# Nanobody replacements against a gamma-glutamylcyclotransferase family protein

The starting design is a 113-residue nanobody that sits against a mostly helical surface of a gamma-glutamylcyclotransferase family protein from Gammaproteobacteria. Nothing here is measured: every structure and every effect on binding is a computed prediction.

Target sequence: MTSTVLTFFYGGLINQRMLDRLGVNPTHREKAVLSGYGLTISPYVNLKREQLGTVFGQIMSVSHDELTKIYQQLKVKYLPQAVSVADSNGQQVAALCYIAPHMDRGIAEYDHVWMLLEAAQQNGFPGWYLELIQSFMPPQGTK

Starting nanobody: DVQLVESGGGLVQPGGSLRLSCAASESILSGSLMAWYRQGPGEQRELVAVIGSNGKAFYADSVKGRFTISRDNAKNMVYLLMSNLRPEDTAVYYCNRNEDTPWGQGTQVTVSS

Structure prediction before any mutation:
């Protein structure tokens, strides 16, 4: 029996600082690309079907206990589904991907978008994708 | 290949100001998000400020209100104006774009009384 599950992450967990904060230690971690979806952050990261869309992230081998720790503490219910992602060599691999079937629209938190932007830049994701991430920033000086 | 050259660092007293410059070897700014990073002694490199191709800027909490990133696309330059500097701002500062551009040498900022 395997003790880990290959999972595609597209949100804050691709930032090492978030992995450290949550105590998540993947046994495998690399860049990956998911086609046919688009990123939204409203107020939390999510994916929508988008035929020509592309989502950049990482695949990680994590335990079921770690997946529970990640998703049980969230305010929004995310459900796993199987996706095919391109790994760092361009090879298609199957992974779990957690997507929220329902999310009330809201404004993203600055720090959440900042952490994703930081990780996206560190991973060398394309400039247009970083501009997309940046577009979800709340107005500065609000609240 | 694009090369980025940082300059403008130095030794400054707490509360002082510096302006860092980032020169690119080729015209790259019209379609690129640009960023400043810093790395303190024994620390990992952290993102400090970003500026999108549309001129919108965003900052780490630690520097909001004190630092201003700006760009001059005609001169192929990016700047970081640092005000009210504190000892914890001591670091080597690097600029980069997010397309696997090689890191430059950086420019040292030392805030000390």

Numbering is sequential along each chain and follows no antibody scheme. All replacements are in the nanobody, and all residues cited from 110 upward belong to the target.

The nanobody uses both framework and loops. Framework Tyr37 hydrogen-bonds to target Gln121, while Leu47 and Ala60 lie against Trp114. In CDR2, Ser53 bonds to Glu131, and Phe58 rests among Tyr110, Trp114, Gln134 and Met137. Leu33 in CDR1 meets Leu130, and CDR3 lies by Gln121, Pro126 and Gly127. Each design is built on and compared with the baseline, the best design so far.

## p.Leu33Phe and p.Tyr59Phe

With phenylalanine at both CDR1 position 33 and CDR2 position 59, predicted binding is essentially unchanged. Phe33 reaches beyond target Leu130 to Leu117, Glu131 and Gln134, but Glu99 loses its hydrogen bond to the Gly127 backbone. Position 59 bonds to Tyr110 through its backbone, which needs no tyrosine hydroxyl. Neither replacement is kept.

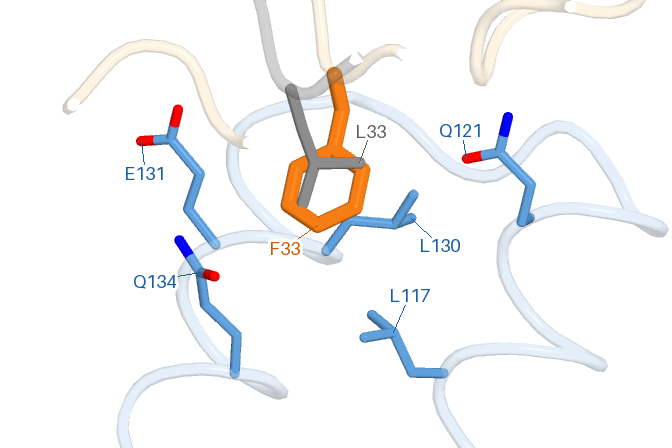
Close-up of p.Leu33Phe with target Leu117, Leu130, Glu131 and Gln134, showing the old side chain in gray, the new one in orange and target residues in blue. The close-ups each come from a single predicted structure, whose polar contacts are dashed; some don't hold up in repeat predictions, and the text doesn't count them.

## p.Phe58Asn

Replacing Phe58 in CDR2 with asparagine improves predicted binding. The ring offered only packing, whereas the amide hydrogen-bonds to target Tyr110 and Gln134 and still contacts Trp114 and Met137. Nearby Lys56 gains packing against Gln134 and a bond to its backbone. This partly polar site seems to reward a side chain that can pair with its polar groups. Asn58 enters the baseline.

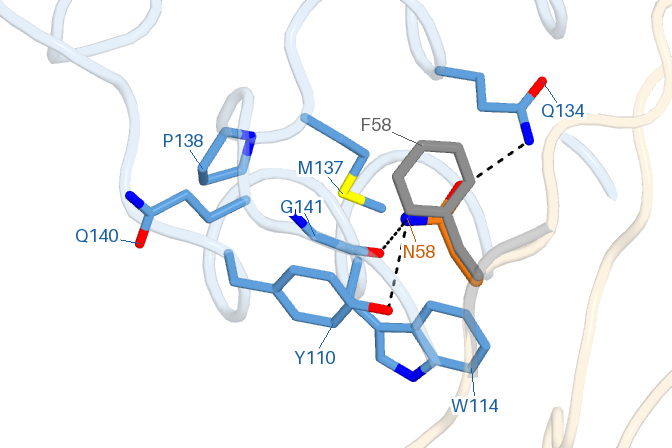
p.Phe58Asn among target Tyr110, Trp114, Gln134 and Met137.

## p.Leu33Met and p.Asp100Asn

Methionine at 33 and asparagine at CDR3 position 100 leave predicted binding about the same. Leu33 now contacts target Leu130 and Gln134, and the flexible methionine adds Leu117 and Glu131. Asp100 only grazes Gly124, and Asn100 stays similarly peripheral. Broader contact at 33 again brings no net gain, and the baseline stands.

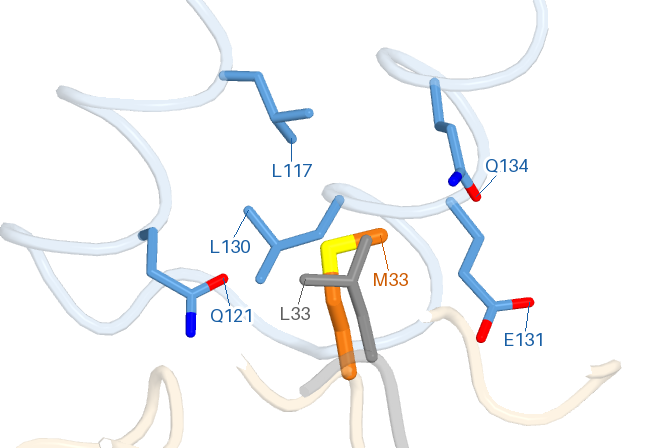
p.Leu33Met beside target Leu117, Leu130, Glu131 and Gln134.

## p.Ser53Arg and p.Asn98Leu

Arginine at CDR2 position 53 with leucine at CDR3 position 98 greatly reduces predicted binding, and the nanobody cannot be placed reliably. In the baseline, Ser53 bonds to target Glu131 through backbone and side chain, while Asn98 brushes Gln121 and Gly124. Arginine could complement the glutamate's charge but may be too large here. Either replacement could be responsible, and both are dropped.

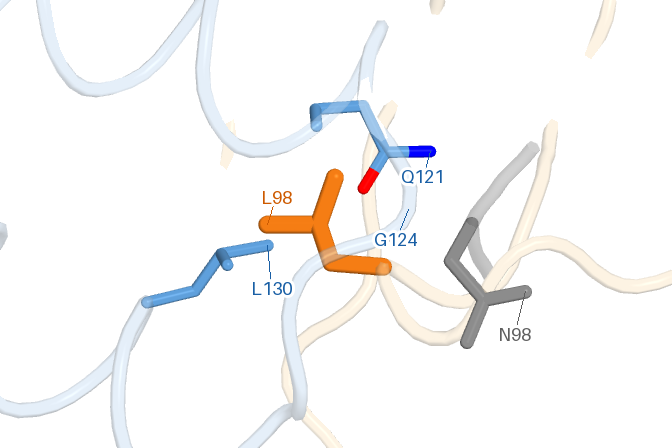
p.Asn98Leu near target Gln121, Gly124 and Leu130.

## p.Asn54Lys and p.Glu99Tyr

Predicted binding is improved with lysine at CDR2 position 54 and tyrosine at CDR3 position 99. Neither residue at 54 holds a steady target contact. Tyr99 does what Glu99 does in the baseline, forming a backbone-to-backbone hydrogen bond with target Gln121 and resting against Gln122. The contacts therefore do not explain the gain, and the pair is carried forward together.

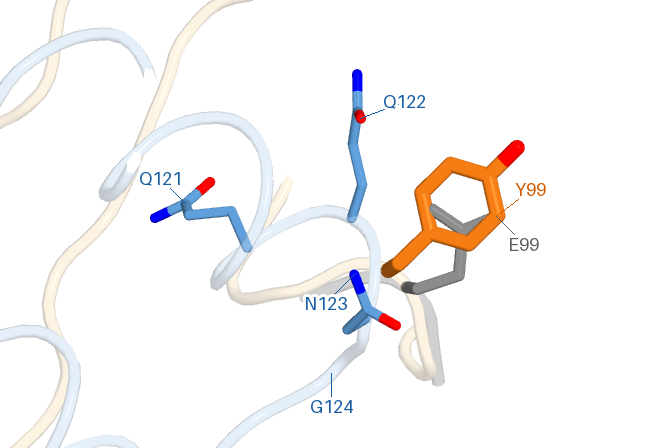
p.Glu99Tyr beside target Gln121, Gln122, Asn123 and Gly124.

## p.Ser53Asn and p.Tyr59Arg

Putting asparagine at 53 and arginine at 59, both in CDR2, sharply reduces predicted binding. Asn53 gives up serine's hydrogen bonds to target Glu131 and hardly reaches it. Arg59 retains the backbone bond to Tyr110, but neighboring Asn58 loses its own bond to that tyrosine. Leu47 gains contact with Leu117, which apparently cannot offset the weakened CDR2 network. The pair is set aside.

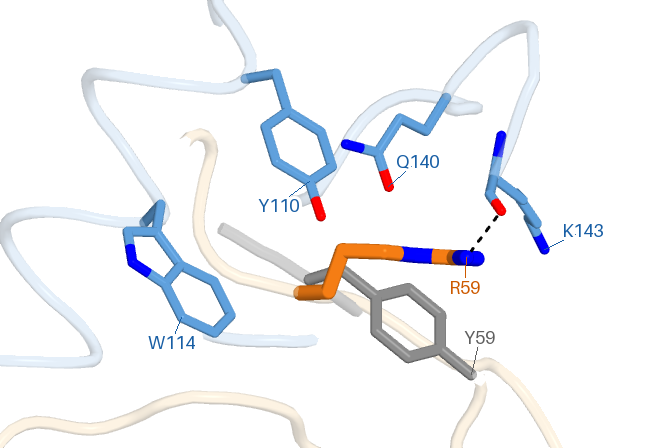
p.Tyr59Arg near target Tyr110, Trp114, Gln140 and Lys143.

## p.Ala35Glu and p.Gly52Lys

With glutamate at CDR1 position 35 and lysine at CDR2 position 52, predicted binding is greatly reduced and no dependable pose emerges. Ala35 lies just within reach of target Gln121, as Gly52 does of Glu131 and Gln134. Such small residues may let the surfaces approach closely, leaving little room for long, charged side chains. The baseline keeps both originals.

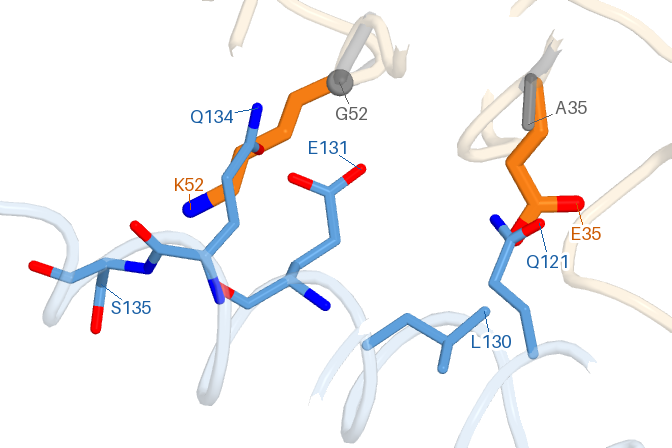
p.Gly52Lys and p.Ala35Glu laid onto the earlier design's pose, with target Gln121, Leu130, Glu131 and Gln134.

## p.Ala57Leu and p.Asn58Val

Leucine at 57 and valine at 58 reduce predicted binding severely, leaving the pose uncertain. Ala57 only skims target Gln134, whereas Asn58 bonds to both Tyr110 and Gln134. Valine's side chain cannot form those bonds, a plausible cause, though the added bulk at 57 could also matter. Neither is adopted.

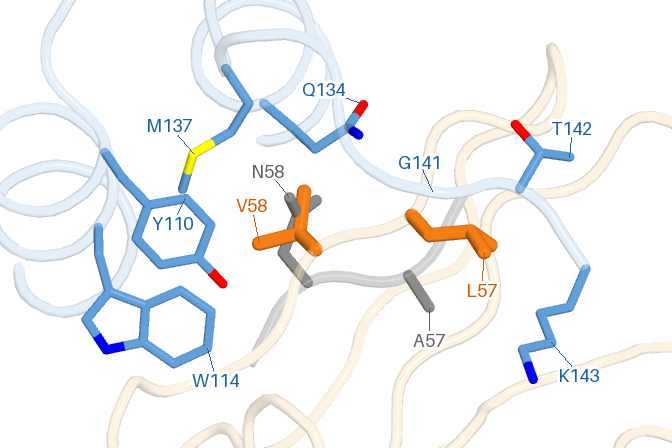
p.Asn58Val and p.Ala57Leu near target Tyr110, Trp114, Gln134 and Met137.

## p.Leu33Tyr and p.Ser53Asp

For tyrosine at 33 combined with aspartate at 53, predicted binding is greatly reduced, again without a trustworthy pose. Baseline Leu33 lies against target Leu130, Glu131 and Gln134, and Ser53 bonds to Glu131. Aspartate would put a negative charge beside that glutamate, so repulsion is a reasonable suspect, although tyrosine is not cleared. The baseline stays.

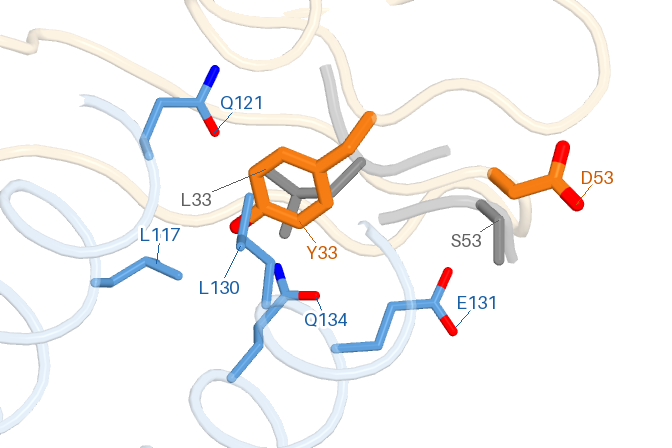
p.Leu33Tyr and p.Ser53Asp with target Leu117, Leu130, Glu131 and Gln134.

## p.Ser32Asn and p.Asp100Asn

Asparagine at both CDR1 position 32 and CDR3 position 100 improves predicted binding. Ser32 grazes target Glu131, and Asn32 also brushes Gly127. Asp100 lightly contacts target Lys31, Asn123 and Gly124, and Asn100 only Gly124. Framework Leu47 gains packing against Gln121. These small shifts do not clearly account for the improvement, and Asn100 brought no gain in its earlier pairing with Met33. Both replacements join the baseline.

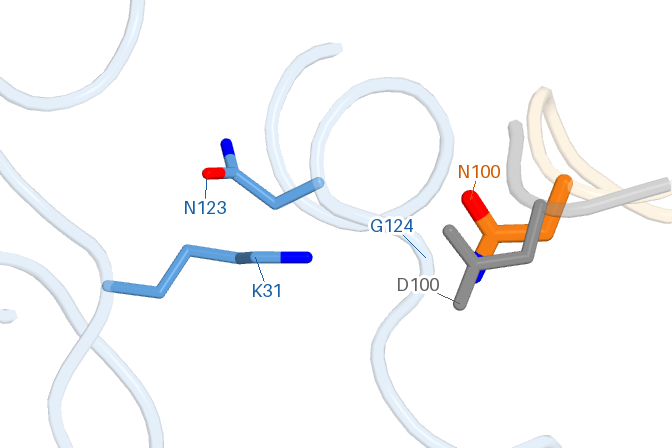
p.Asp100Asn near target Lys31, Asn123 and Gly124.

## p.Tyr99Arg

Arginine in place of Tyr99 reduces predicted binding. It preserves the backbone bond to target Gln121 and the contact with Gln122, but loses tyrosine's packing against Gln121. Asn98 gains a bond to the Phe125 backbone without making up the difference. A flat ring may cover these glutamines better than a flexible, charged chain does. Tyr99 stays.

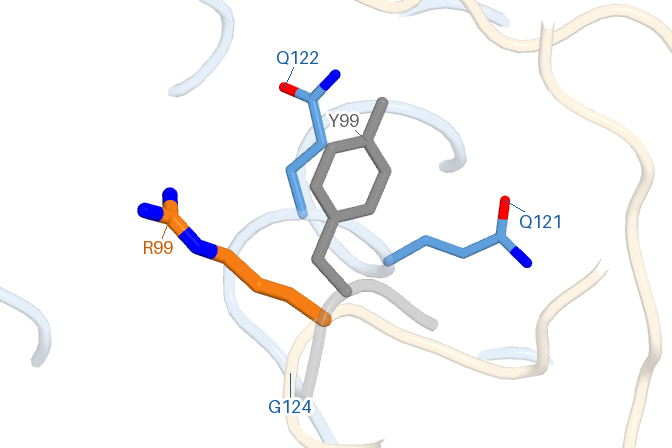
p.Tyr99Arg beside target Gln121, Gln122 and Gly124.

## p.Tyr99Leu

Predicted binding is also reduced with leucine at 99. Leu99 leaves target Gln121 and Gln122 for Asn123, losing the backbone bond. Tyr37 loses its hydrogen bond to Gln121, and Leu47 and Asn98 no longer press against that residue. New interactions of Tyr37 with Gln122 and Tyr59 with Gln140 do not compensate. Hydrophobicity alone seems insufficient at 99, and tyrosine is retained.

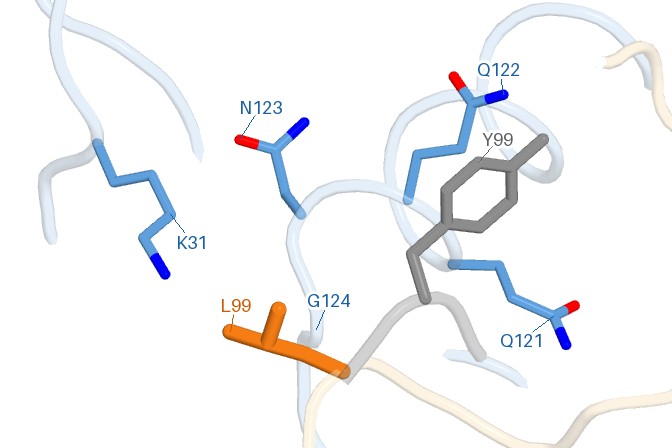
p.Tyr99Leu with target Gln121, Gln122, Asn123 and Gly124.

## p.Gly31Ala

Changing Gly31 in CDR1 to alanine leaves predicted binding effectively unchanged. Glycine is only marginally in contact with target Glu131, and alanine has no lasting partner, so the added methyl group appears to matter little. The baseline keeps glycine.

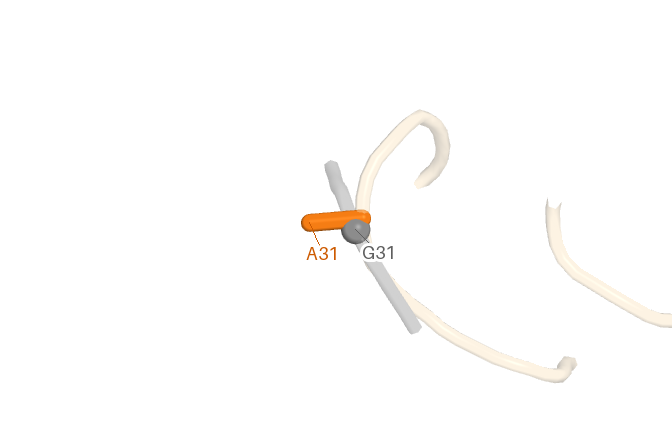
p.Gly31Ala, with no target residue close enough to be drawn.

## p.Asn32Leu and p.Ser53Gly

With leucine at 32 and glycine at 53, predicted binding holds about level. Leu32 settles against target Gly127, which asparagine only brushed. Gly53 loses the side-chain bond to Glu131 but keeps the backbone one. Elsewhere, Asn98 bonds to the Phe125 backbone, Asn100 meets Gly124 more closely, and Leu47 loses Gln121. The serine hydroxyl looks dispensable in this pairing, though the gains may mask its loss. Neither replacement is kept.

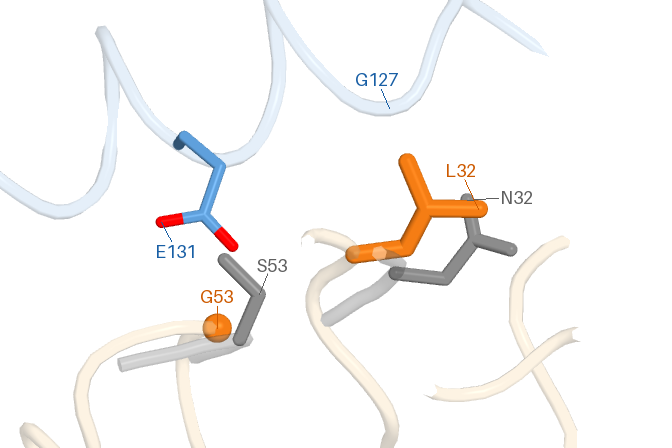
p.Asn32Leu and p.Ser53Gly near target Gly127 and Glu131.

## p.Asn32Arg and p.Tyr99Ser

Arginine at 32 together with serine at 99 reduces predicted binding. Arg32 merely grazes target Glu131, despite their opposite charges. Ser99 keeps the backbone bond and adds hydrogen bonds to the Gln121 and Gln122 backbones, while Asn98 and Asn100 gain contacts with Phe125 and Gly124. However, neither position 99 nor Leu47 still packs against Gln121. That loss fits the other replacements of Tyr99, though Arg32 may contribute. The baseline is retained.

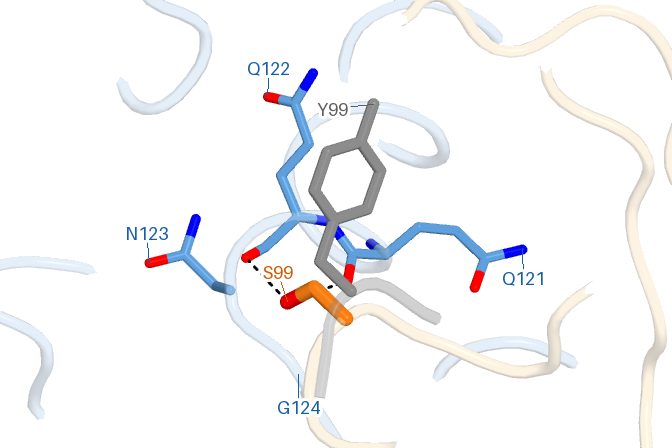
p.Tyr99Ser beside target Gln121, Gln122, Asn123 and Gly124.

## p.Asn58His

Histidine at 58 leaves predicted binding roughly unchanged. It keeps the hydrogen bond to target Gln134 and the contacts with Trp114 and Met137, and trades the bond to Tyr110 for packing. Lys56 loses its bond to the Gln134 backbone. A polar ring appears to serve about as well as the amide, and Asn58 remains.

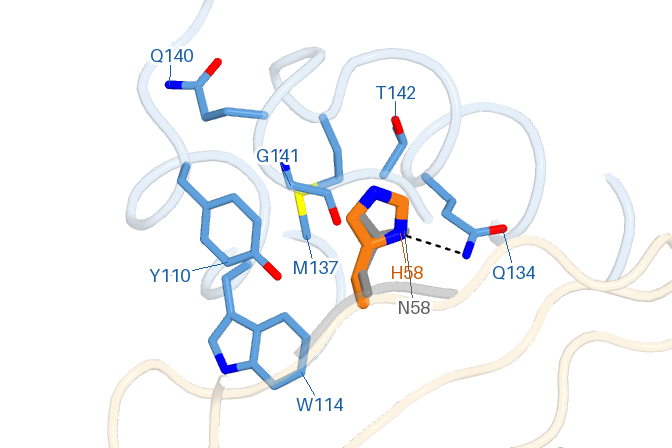
p.Asn58His among target Tyr110, Trp114, Gln134 and Met137.

## p.Asn58Pro

Proline at 58 greatly reduces predicted binding. It contacts target Tyr110, Trp114, Gln134 and Met137, and Lys56 gains contact with Met137, but asparagine's hydrogen bonds are gone. Proline also restricts the backbone and lacks an amide hydrogen, which may further disturb CDR2. It is not adopted.

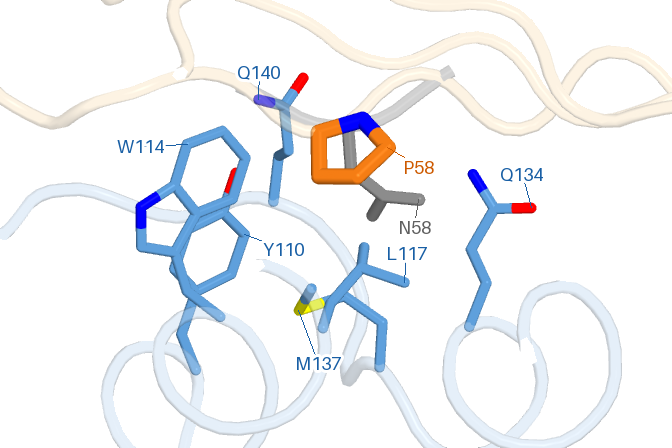
p.Asn58Pro among target Tyr110, Trp114, Gln134 and Met137.

## The final design

The best design overall carries p.Ser32Asn, p.Asn54Lys, p.Phe58Asn, p.Glu99Tyr and p.Asp100Asn. Its predicted binding is greatly improved over the start, and its interface is modelled with confidence.

Final nanobody: DVQLVESGGGLVQPGGSLRLSCAASESILSGNLMAWYRQGPGEQRELVAVIGSKGKANYADSVKGRFTISRDNAKNMVYLLMSNLRPEDTAVYYCNRNYNTPWGQGTQVTVSS

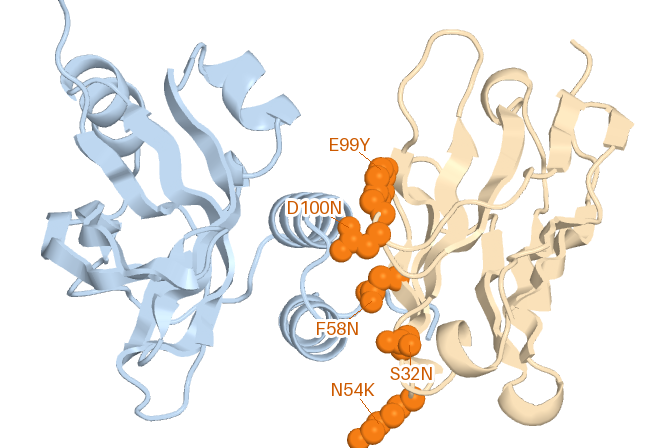
The whole final complex, with the target in pale blue, the nanobody in pale orange and side chains that differ from the start as orange spheres.

## What this target wants from a binder

The predictions favor a polar side chain at nanobody position 58, asparagine or histidine, that bonds to target Gln134 while packing against Trp114 and Met137. Lys56 and the Tyr59 backbone support this patch. Around target Gln121 they favor tyrosine at 99, alongside Tyr37, Leu47 and Asn98. Hydrophobic Leu47, Val50 and Ala60 cover Trp114, and Leu33 suffices against Leu130, where larger residues show no net benefit.

Position 53 appears to need a small residue that preserves the backbone bond to Glu131. Every design with a larger one fares far worse, although each carries a second replacement. Asn32, Lys54 and Asn100 belong to favorable pairs, but their individual roles are unresolved.

The predictions argue against proline or a return to phenylalanine at 58, and against arginine or leucine at 99. On evidence from pairs only, they also discourage valine at 58, serine at 99, and long, charged side chains at 35 and 52.